Designing a nanobody against a PIN domain-containing protein

A surface that mixes oily and charged side chains poses a chemical problem: a binder must cover the hydrophobic parts while leaving the polar groups either paired or in water. Our site, on a PIN domain-containing protein from Alphaproteobacteria, is such a surface, built from helices and adjoining loops. All structures and binding effects here are presumably reasonable guesses from computation, not measurements.

Target: MSDAVLDSSAVLALLLAEPGADKVRSALPGALLSTVNFAEIVSKLCERGMPADQARAAIETIGVEIVDFDLDQACITGDLRNRTRSAGLSLGDRACLALASSRKLPAITADTAWTTLPNFEIIAIRGSGT

Starting nanobody: QVQLQESGGGLVQPGGSLRLSCAASGDISNIFFMGWYRQSPGKQRELVATILRSGIAAHVYSVKGRFTISRENAKNAWYLQMNSLKPEDTGVYYCHAALREDSSSWGQGTQVTVSS

Predicted complex (target, then binder):
Amino acid sequence: MSDAVLDSSAVLALLLAEPGADKVRSALPGALLSTVNFAEIVSKLCERGMPADQARAAIETIGVEIVDFDLDQACITGDLRNRTRSAGLSLGDRACLALASSRKLPAITADTAWTTLPNFEIIAIRGSGT
Amino acid sequence: QVQLQESGGGLVQPGGSLRLSCAASGDISNIFFMGWYRQSPGKQRELVATILRSGIAAHVYSVKGRFTISRENAKNAWYLQMNSLKPEDTGVYYCHAALREDSSSWGQGTQVTVSS
Repeated sequence: MSDAVLDSSAVLALLLAEPGADKVRSALPGALLSTVNFAEIVSKLCERGMPADQARAAIETIGVEIVDFDLDQACITGDLRNRTRSAGLSLGDRACLALASSRKLPAITADTAWTTLPNFEIIAIRGSGT
Repeated sequence: QVQLQESGGGLVQPGGSLRLSCAASGDISNIFFMGWYRQSPGKQRELVATILRSGIAAHVYSVKGRFTISRENAKNAWYLQMNSLKPEDTGVYYCHAALREDSSSWGQGTQVTVSS
């Protein structure tokens, strides 16, 4: 059983019972979530009127290890911009990859554009096999 | 276009239980998450509990351990099981649906009165 880092889209798929949720559920033992991606998920839920403490409780219920975003990760996140430009990844996406890179773990995402990135181990929970 | 109808309110003694129901109709697939709110006399409407489409729920501190929000998929119904009721739980309880289109829908409310 391998550990993995979840991006925001993977966690949201689980929380909202969207396509790919079963793959995310299977990966929950040993899964990590950066506090940057945590913030994105809270933001998405709060936009629809959920108080932040309720959003936090919902995320914590899934049992992932929440990992603080530190200065080393911040530098990796910044450095990744050029290496990920072709996939159009956000700052939050690169924060997920920074954690995955620093821990030498795969990243799990609902965004198939990540599968085009060289030198990352990406597990897509949706999409074709292109 | 989601319509919500609450039921199950009433008068109950302290320590008693009630189960509130919220029946939803219309475009159910458009619901992002559901919540129960309450409005106590002289106060603003406040959140009590939320439930996501996955069934993952969260409750505010004052009701944690006493109230449980749940969903019955086969009936398009949501519930609030209220145990160990206290006089401060008295109020009008509203079902709320947050919709994917940045809108929401509210029920009309059901009265809960906890009193000897």

Numbering is sequential along each chain, rather than by an antibody scheme. At the start, the binder's CDR1 lies against the target's L16, L45, R48 and M50, while CDR2 reaches target L15 and the helix bearing Q54. CDR3 forms salt bridges to target E18 and R48. Every replacement is made in the binder's running best.

1. R53I, in CDR2, is predicted to make the binder hold the target about as well as before. Arginine packs on target L16 and hydrogen-bonds to its backbone. Isoleucine keeps the packing but cannot make that bond. Contacts elsewhere are both gained and lost, plausibly balancing out, and the starting design stays.

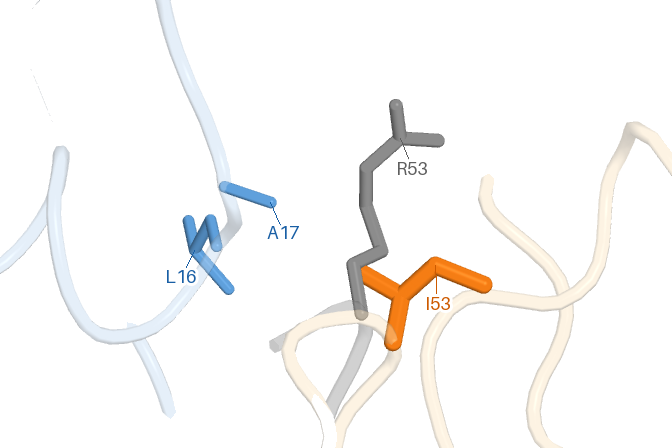
R53I beside target L16 and A17, with the old side chain gray, the new one orange and target residues blue. These views use one predicted model apiece and draw its polar contacts as dashes; the discussion ignores those that don't recur across predictions.

2. Once A98Y and D102Q are made in CDR3, the expected grip is about as tight as the running best's. Tyrosine reaches target G49, where alanine only grazed target R48. Glutamine trades aspartate's salt bridge with R48 for a hydrogen bond to the backbone of target E47. Neither is kept, but the salt bridge appears replaceable.

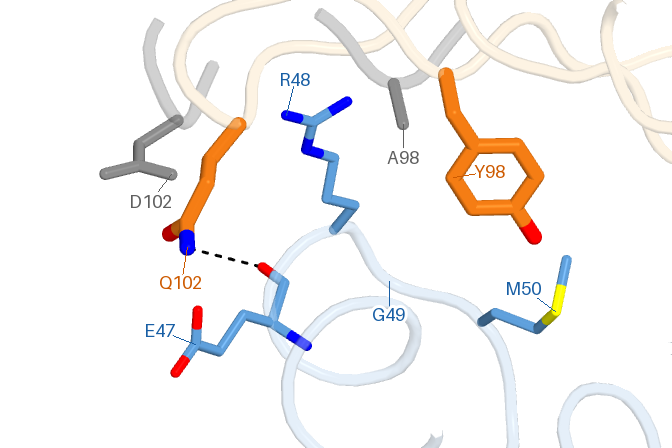
A98Y and D102Q near target E47, R48, G49 and M50.

3. For T50V with S54P, both in CDR2, the prediction is much worse binding. Originally, T50 rests on target M50, and S54 hydrogen-bonds to the backbone of target L15. The candidate has no reliable pose and is dropped. Proline lacks both a hydroxyl and a backbone NH, which makes it a suspect, but valine's share is unknown.

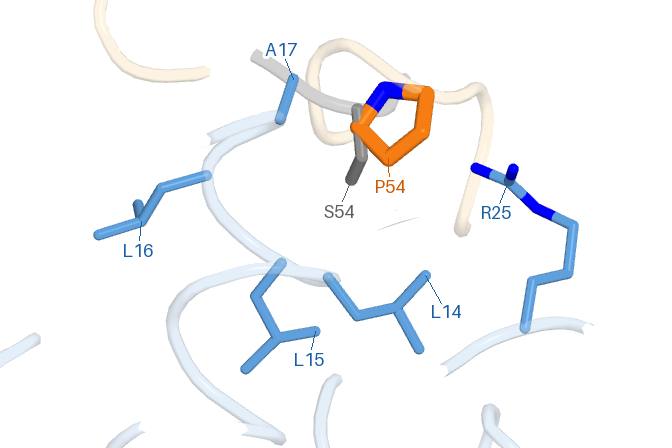
S54P beside target L14 through A17 and R25.

4. The complex bearing F33A and R100F is predicted to be tighter than the running best's. In CDR1, alanine gives up the ring's packing on target R48 and M50. In CDR3, phenylalanine loses arginine's salt bridge to target E18 and its bond to the R48 backbone. The binder shifts, bringing its F32 onto target M50 and its framework Y37 into a hydrogen bond with target Q54. The gain may come from this reseating, since neither new side chain touches much. Both are carried forward.

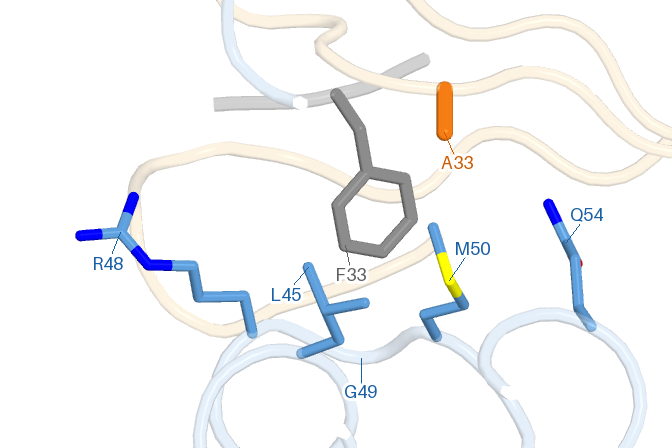
F33A near target L45, R48, G49, M50 and Q54.

5. L52I, in CDR2, makes predicted binding far worse. Leucine spans target L15 and A58, whereas isoleucine reaches only L15. Binder S54 and I56 also lose their respective hydrogen bond and packing with that leucine. Branching closer to the backbone probably fits poorly here, despite the same chemical formula. We keep L52.

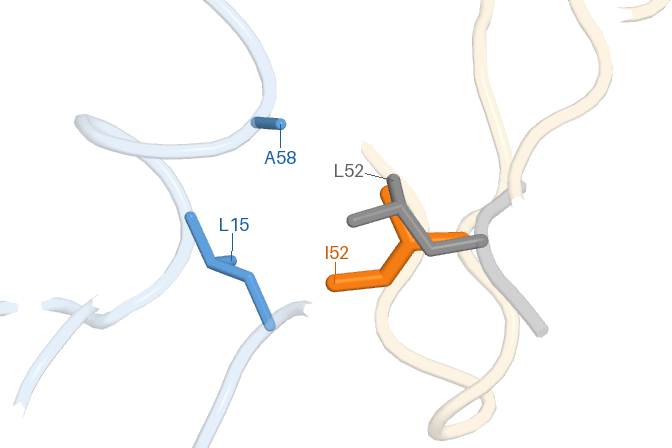
L52I beside target L15 and A58.

6. With L52F and D102S, the binder is expected to grip more tightly than the running best. Phenylalanine retains target L15 and A58 and adds L45 and M50, bridging hydrophobic side chains from separate stretches of the target. Serine only brushes target E47, against which aspartate had packed. The ring is the more obvious explanation, though losing an acid beside an acid could also help. Both are adopted.

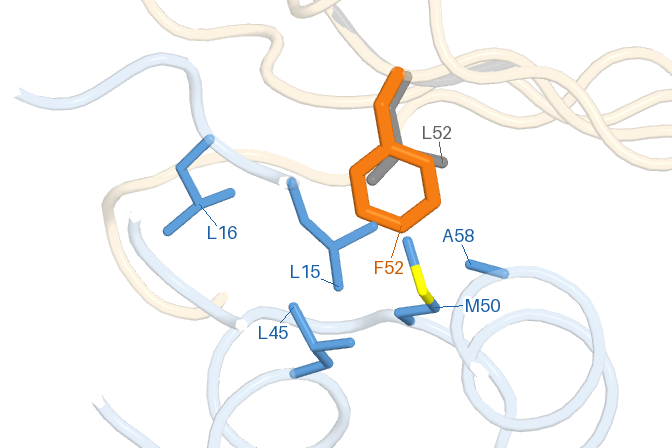
L52F among target L15, L16, L45, M50 and A58.

7. S103I with S104R, in CDR3, likely means worse binding. Position 103 goes from grazing target R48 and G49 to having no steady contact. Arginine at 104 keeps serine's packing on G49 and adds a hydrogen bond to its backbone. These contacts do not explain the decline, and the serines stay.

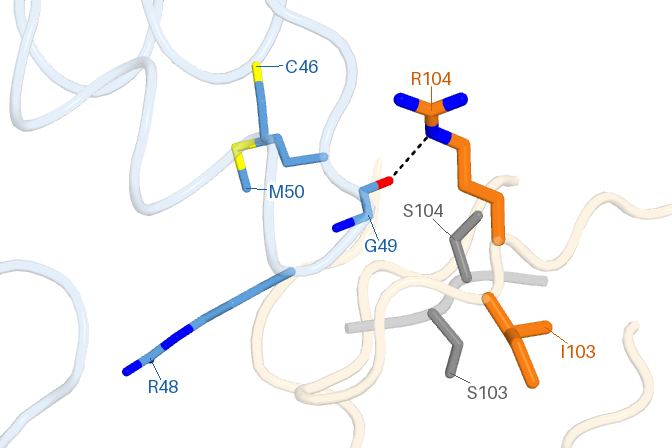
S104R and S103I near target C46, R48, G49 and M50.

8. The complex with R53I is now predicted to be tighter than the running best's. By this stage the arginine has lost its hydrogen bond and scarcely reaches target L16. Isoleucine packs against that leucine, and binder S54 gains a bond to the backbone of target L14. Unlike in candidate 1, there is little to sacrifice, which may explain why the same replacement now helps. I53 is carried forward.

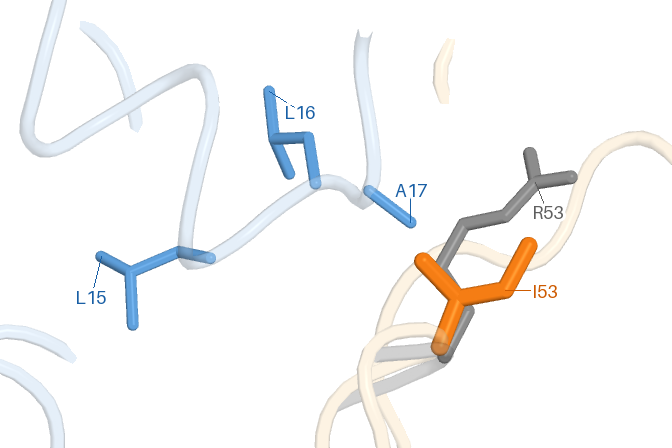
R53I beside target L15, L16 and A17.

9. M34N in CDR1 and L99Y in CDR3 together leave predicted binding about the same. Before and after, position 34 hardly meets target Q54, and position 99 hardly meets target R48. Both seem peripheral in this pose. Binder A98 loses its packing on target M50, and the pair is not kept.

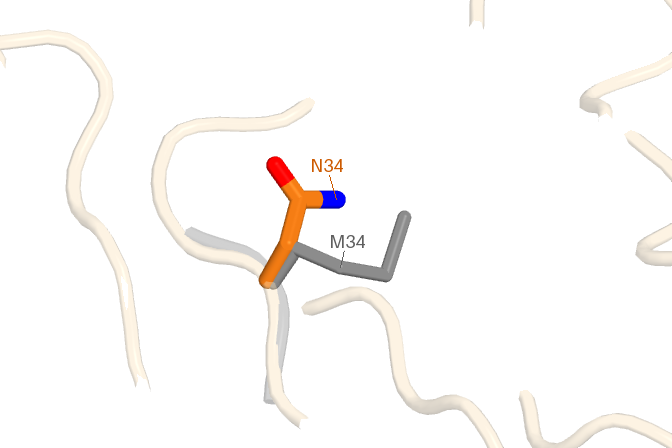
M34N, with no target residue close enough to be drawn.

10. Once I53L is made, the modelled grip is looser than the running best's. Isoleucine sits against target L16, while leucine merely skims L15 and L16. Compare candidate 5: the preferred isomer is reversed at the neighboring position, suggesting that shape matters as well as hydrophobicity. I53 stays.

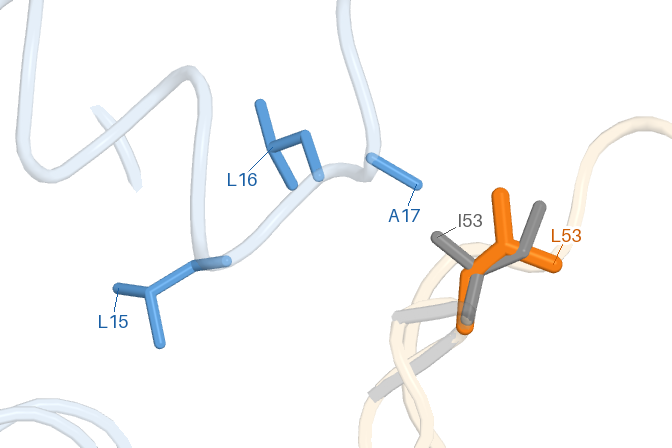
I53L beside target L15, L16 and A17.

11. For F52L with I53L, the forecast is much worse binding. Leucine at 52 keeps target L15 and A58 but gives up L16, L45 and M50, and leucine at 53 again makes only faint contact with L16. The drop exceeds that for I53L alone, suggesting that the ring contributes. The candidate is discarded.

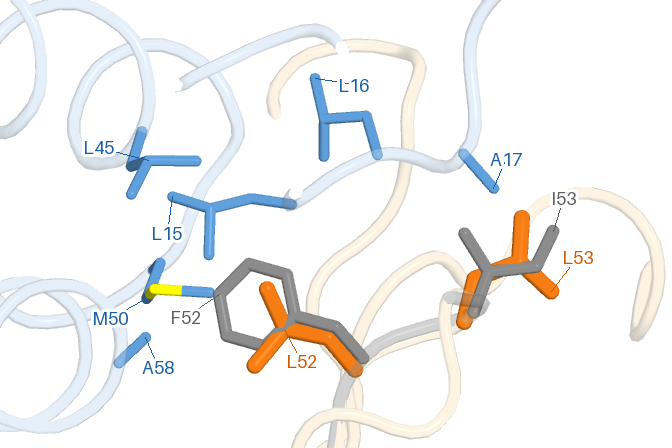
F52L and I53L near target L15, L16, A17, L45, M50 and A58.

12. The complex bearing F52L and S102R is likely about as tight as the running best's. Position 52 sheds the same contacts, but arginine at 102 packs on target R48, which serine only grazed. This may compensate, although the like charges make the explanation uncertain. Losing the ring is apparently tolerable in some combinations. The running best stands.

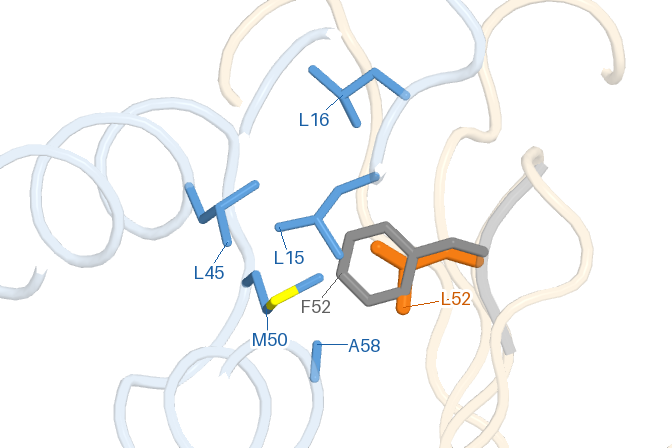
F52L among target L15, L16, L45, M50 and A58.

13. A98Q and S103Q, in CDR3, worsen predicted binding. Glutamine at 98 keeps alanine's contact with target M50 and adds hydrogen bonds to the R48 and M50 backbone, while position 103 stays marginal. Binder Y37 and S104 lose packing on target Q54 and G49, respectively. New hydrogen bonds replace bonds to water, so they may not repay those losses. Neither replacement is kept.

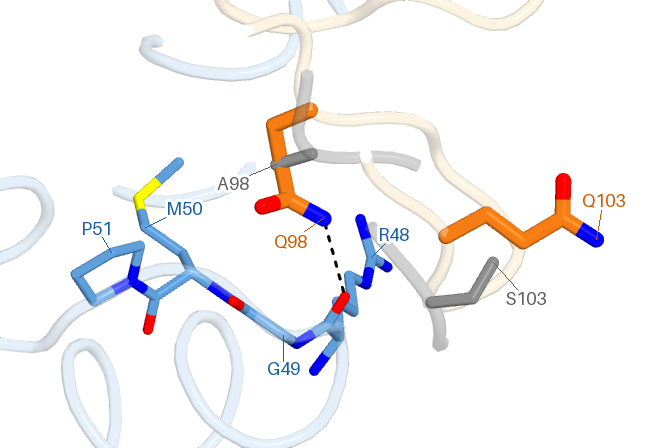
A98Q and S103Q near target R48, G49, M50 and P51.

14. With T50I and F52L, we expect a looser grip than the running best's. Isoleucine spreads across target Q54, A57 and A58 but cannot make threonine's hydrogen bond to Q54. Leucine again covers less than the ring, and binder F32 leaves target L45. New framework contacts with target D53 seem not to compensate, and the pair is dropped.

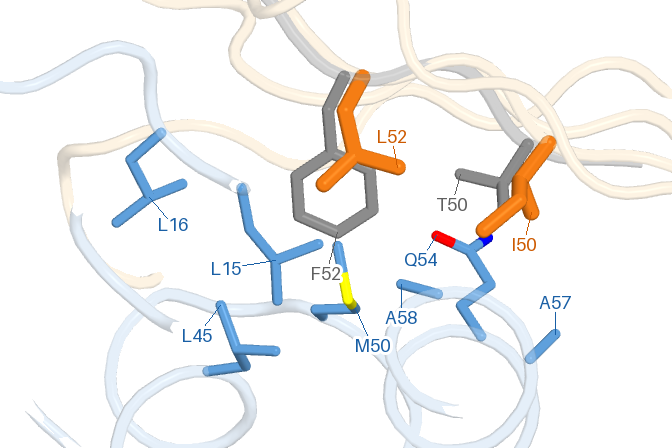
F52L and T50I near target L15, L16, L45, M50, Q54, A57 and A58.

15. G35N in CDR1 with F52Y likely gives far worse binding. Asparagine loses glycine's faint contact with target Q54. Tyrosine keeps target A58 and reaches T61 but leaves L15, L16, L45 and M50. The pose shifts, pulling binder F32 off target L16, L45 and R48. A hydroxyl may be unwelcome in this oily patch, though crowding at 35 could also be responsible. Neither is adopted.

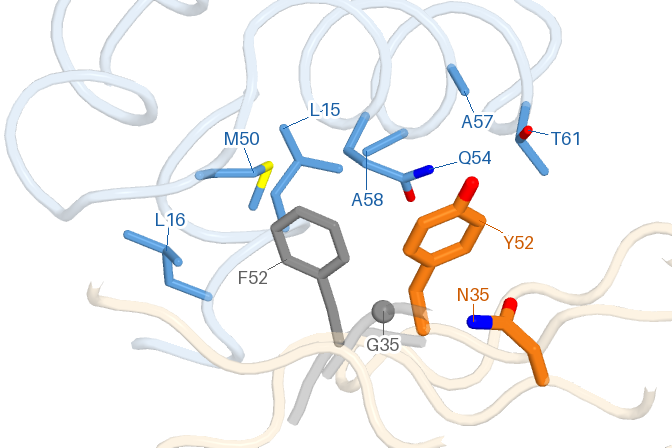
F52Y and G35N near target L15, L16, M50, Q54, A57, A58 and T61.

16. The complex bearing F32E and S54Y is predicted to be far looser than the running best's. F32 covers target L16, L45, R48 and M50, and S54 hydrogen-bonds to the backbone of target L14 and L15. The candidate yields no dependable pose and is set aside. Charge on a hydrophobic surface and bulk against the backbone are both plausible causes.

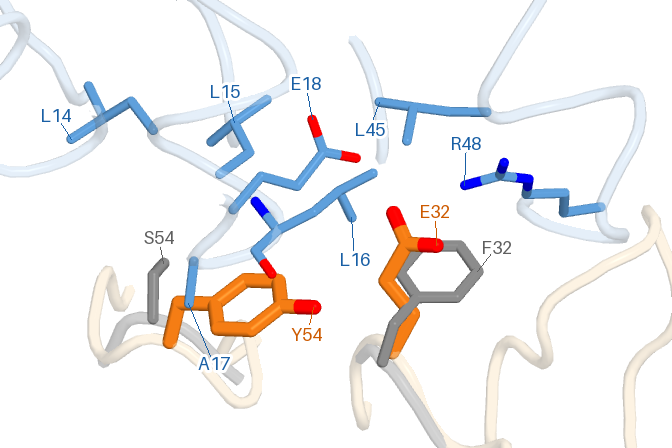
S54Y and F32E laid onto the earlier design's pose, near target L14 through E18, L45 and R48.

17. S102G makes little difference to predicted binding. Serine and glycine both only brush target E47 and R48, so the serine side chain probably contributes little. Binder S54 loses its bond to target L14 without evident cost. S102 remains.

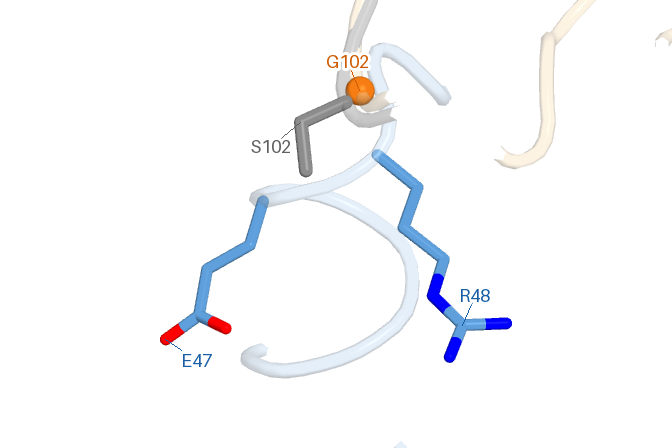
S102G beside target E47 and R48.

18. Once F52L and S54E are made, the computed grip is much looser than the running best's. Leucine again forfeits target L16, L45 and M50. Glutamate gains a salt bridge to target R25 but loses serine's bonds to the L14 and L15 backbone, whose carbonyls need a donor. Binder I56 also leaves target L15. The salt bridge appears not to cover these combined losses, and the pair is dropped.

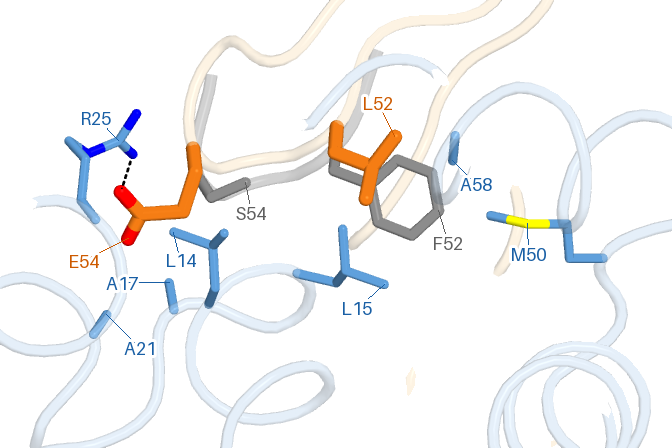
F52L and S54E near target L14, L15, A17, A21, R25, M50 and A58.

The overall best is candidate 8, carrying F33A, L52F, R53I, R100F and D102S. It is predicted to bind far better than the starting design, with a confidently modelled interface.

Final nanobody: QVQLQESGGGLVQPGGSLRLSCAASGDISNIFAMGWYRQSPGKQRELVATIFISGIAAHVYSVKGRFTISRENAKNAWYLQMNSLKPEDTGVYYCHAALFESSSSWGQGTQVTVSS

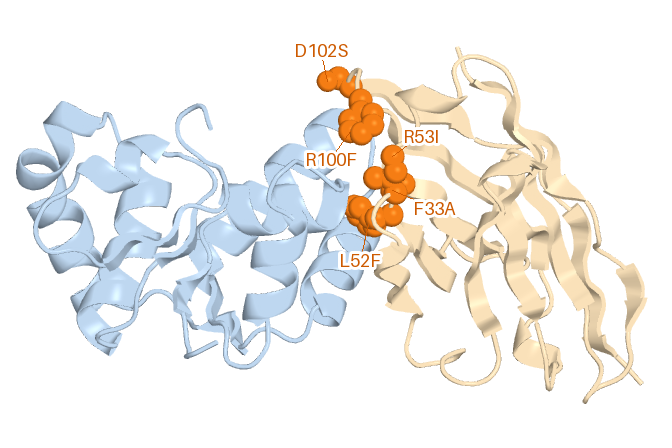
The final complex, with the target pale blue, the binder pale orange and the side chains that differ from the start as orange spheres.

What does this target want? The predictions favor close-fitting hydrophobic cover over its L15, L16, L45, M50 and A58, supplied by phenylalanines at binder positions 32 and 52 and isoleucine at 53. Around that core they favor polar partners: the binder's small S54 against the target's L14 and L15 backbone, and its T50 and Y37 at target Q54. Evidence for positions 32, 50 and 54 comes only from paired replacements, and Y37 is never varied. Binder position 102 appears tolerant, and the original CDR3 salt bridges seem dispensable.

The predictions argue against isoleucine at binder position 52 and leucine at 53. More tentatively, they disfavor a hydroxyl or charge in place of the plain rings at 52 and 32, proline or larger residues at 54, and added bulk around 103 and 104. They give no reason to trade hydrophobic fit for an extra hydrogen bond or salt bridge.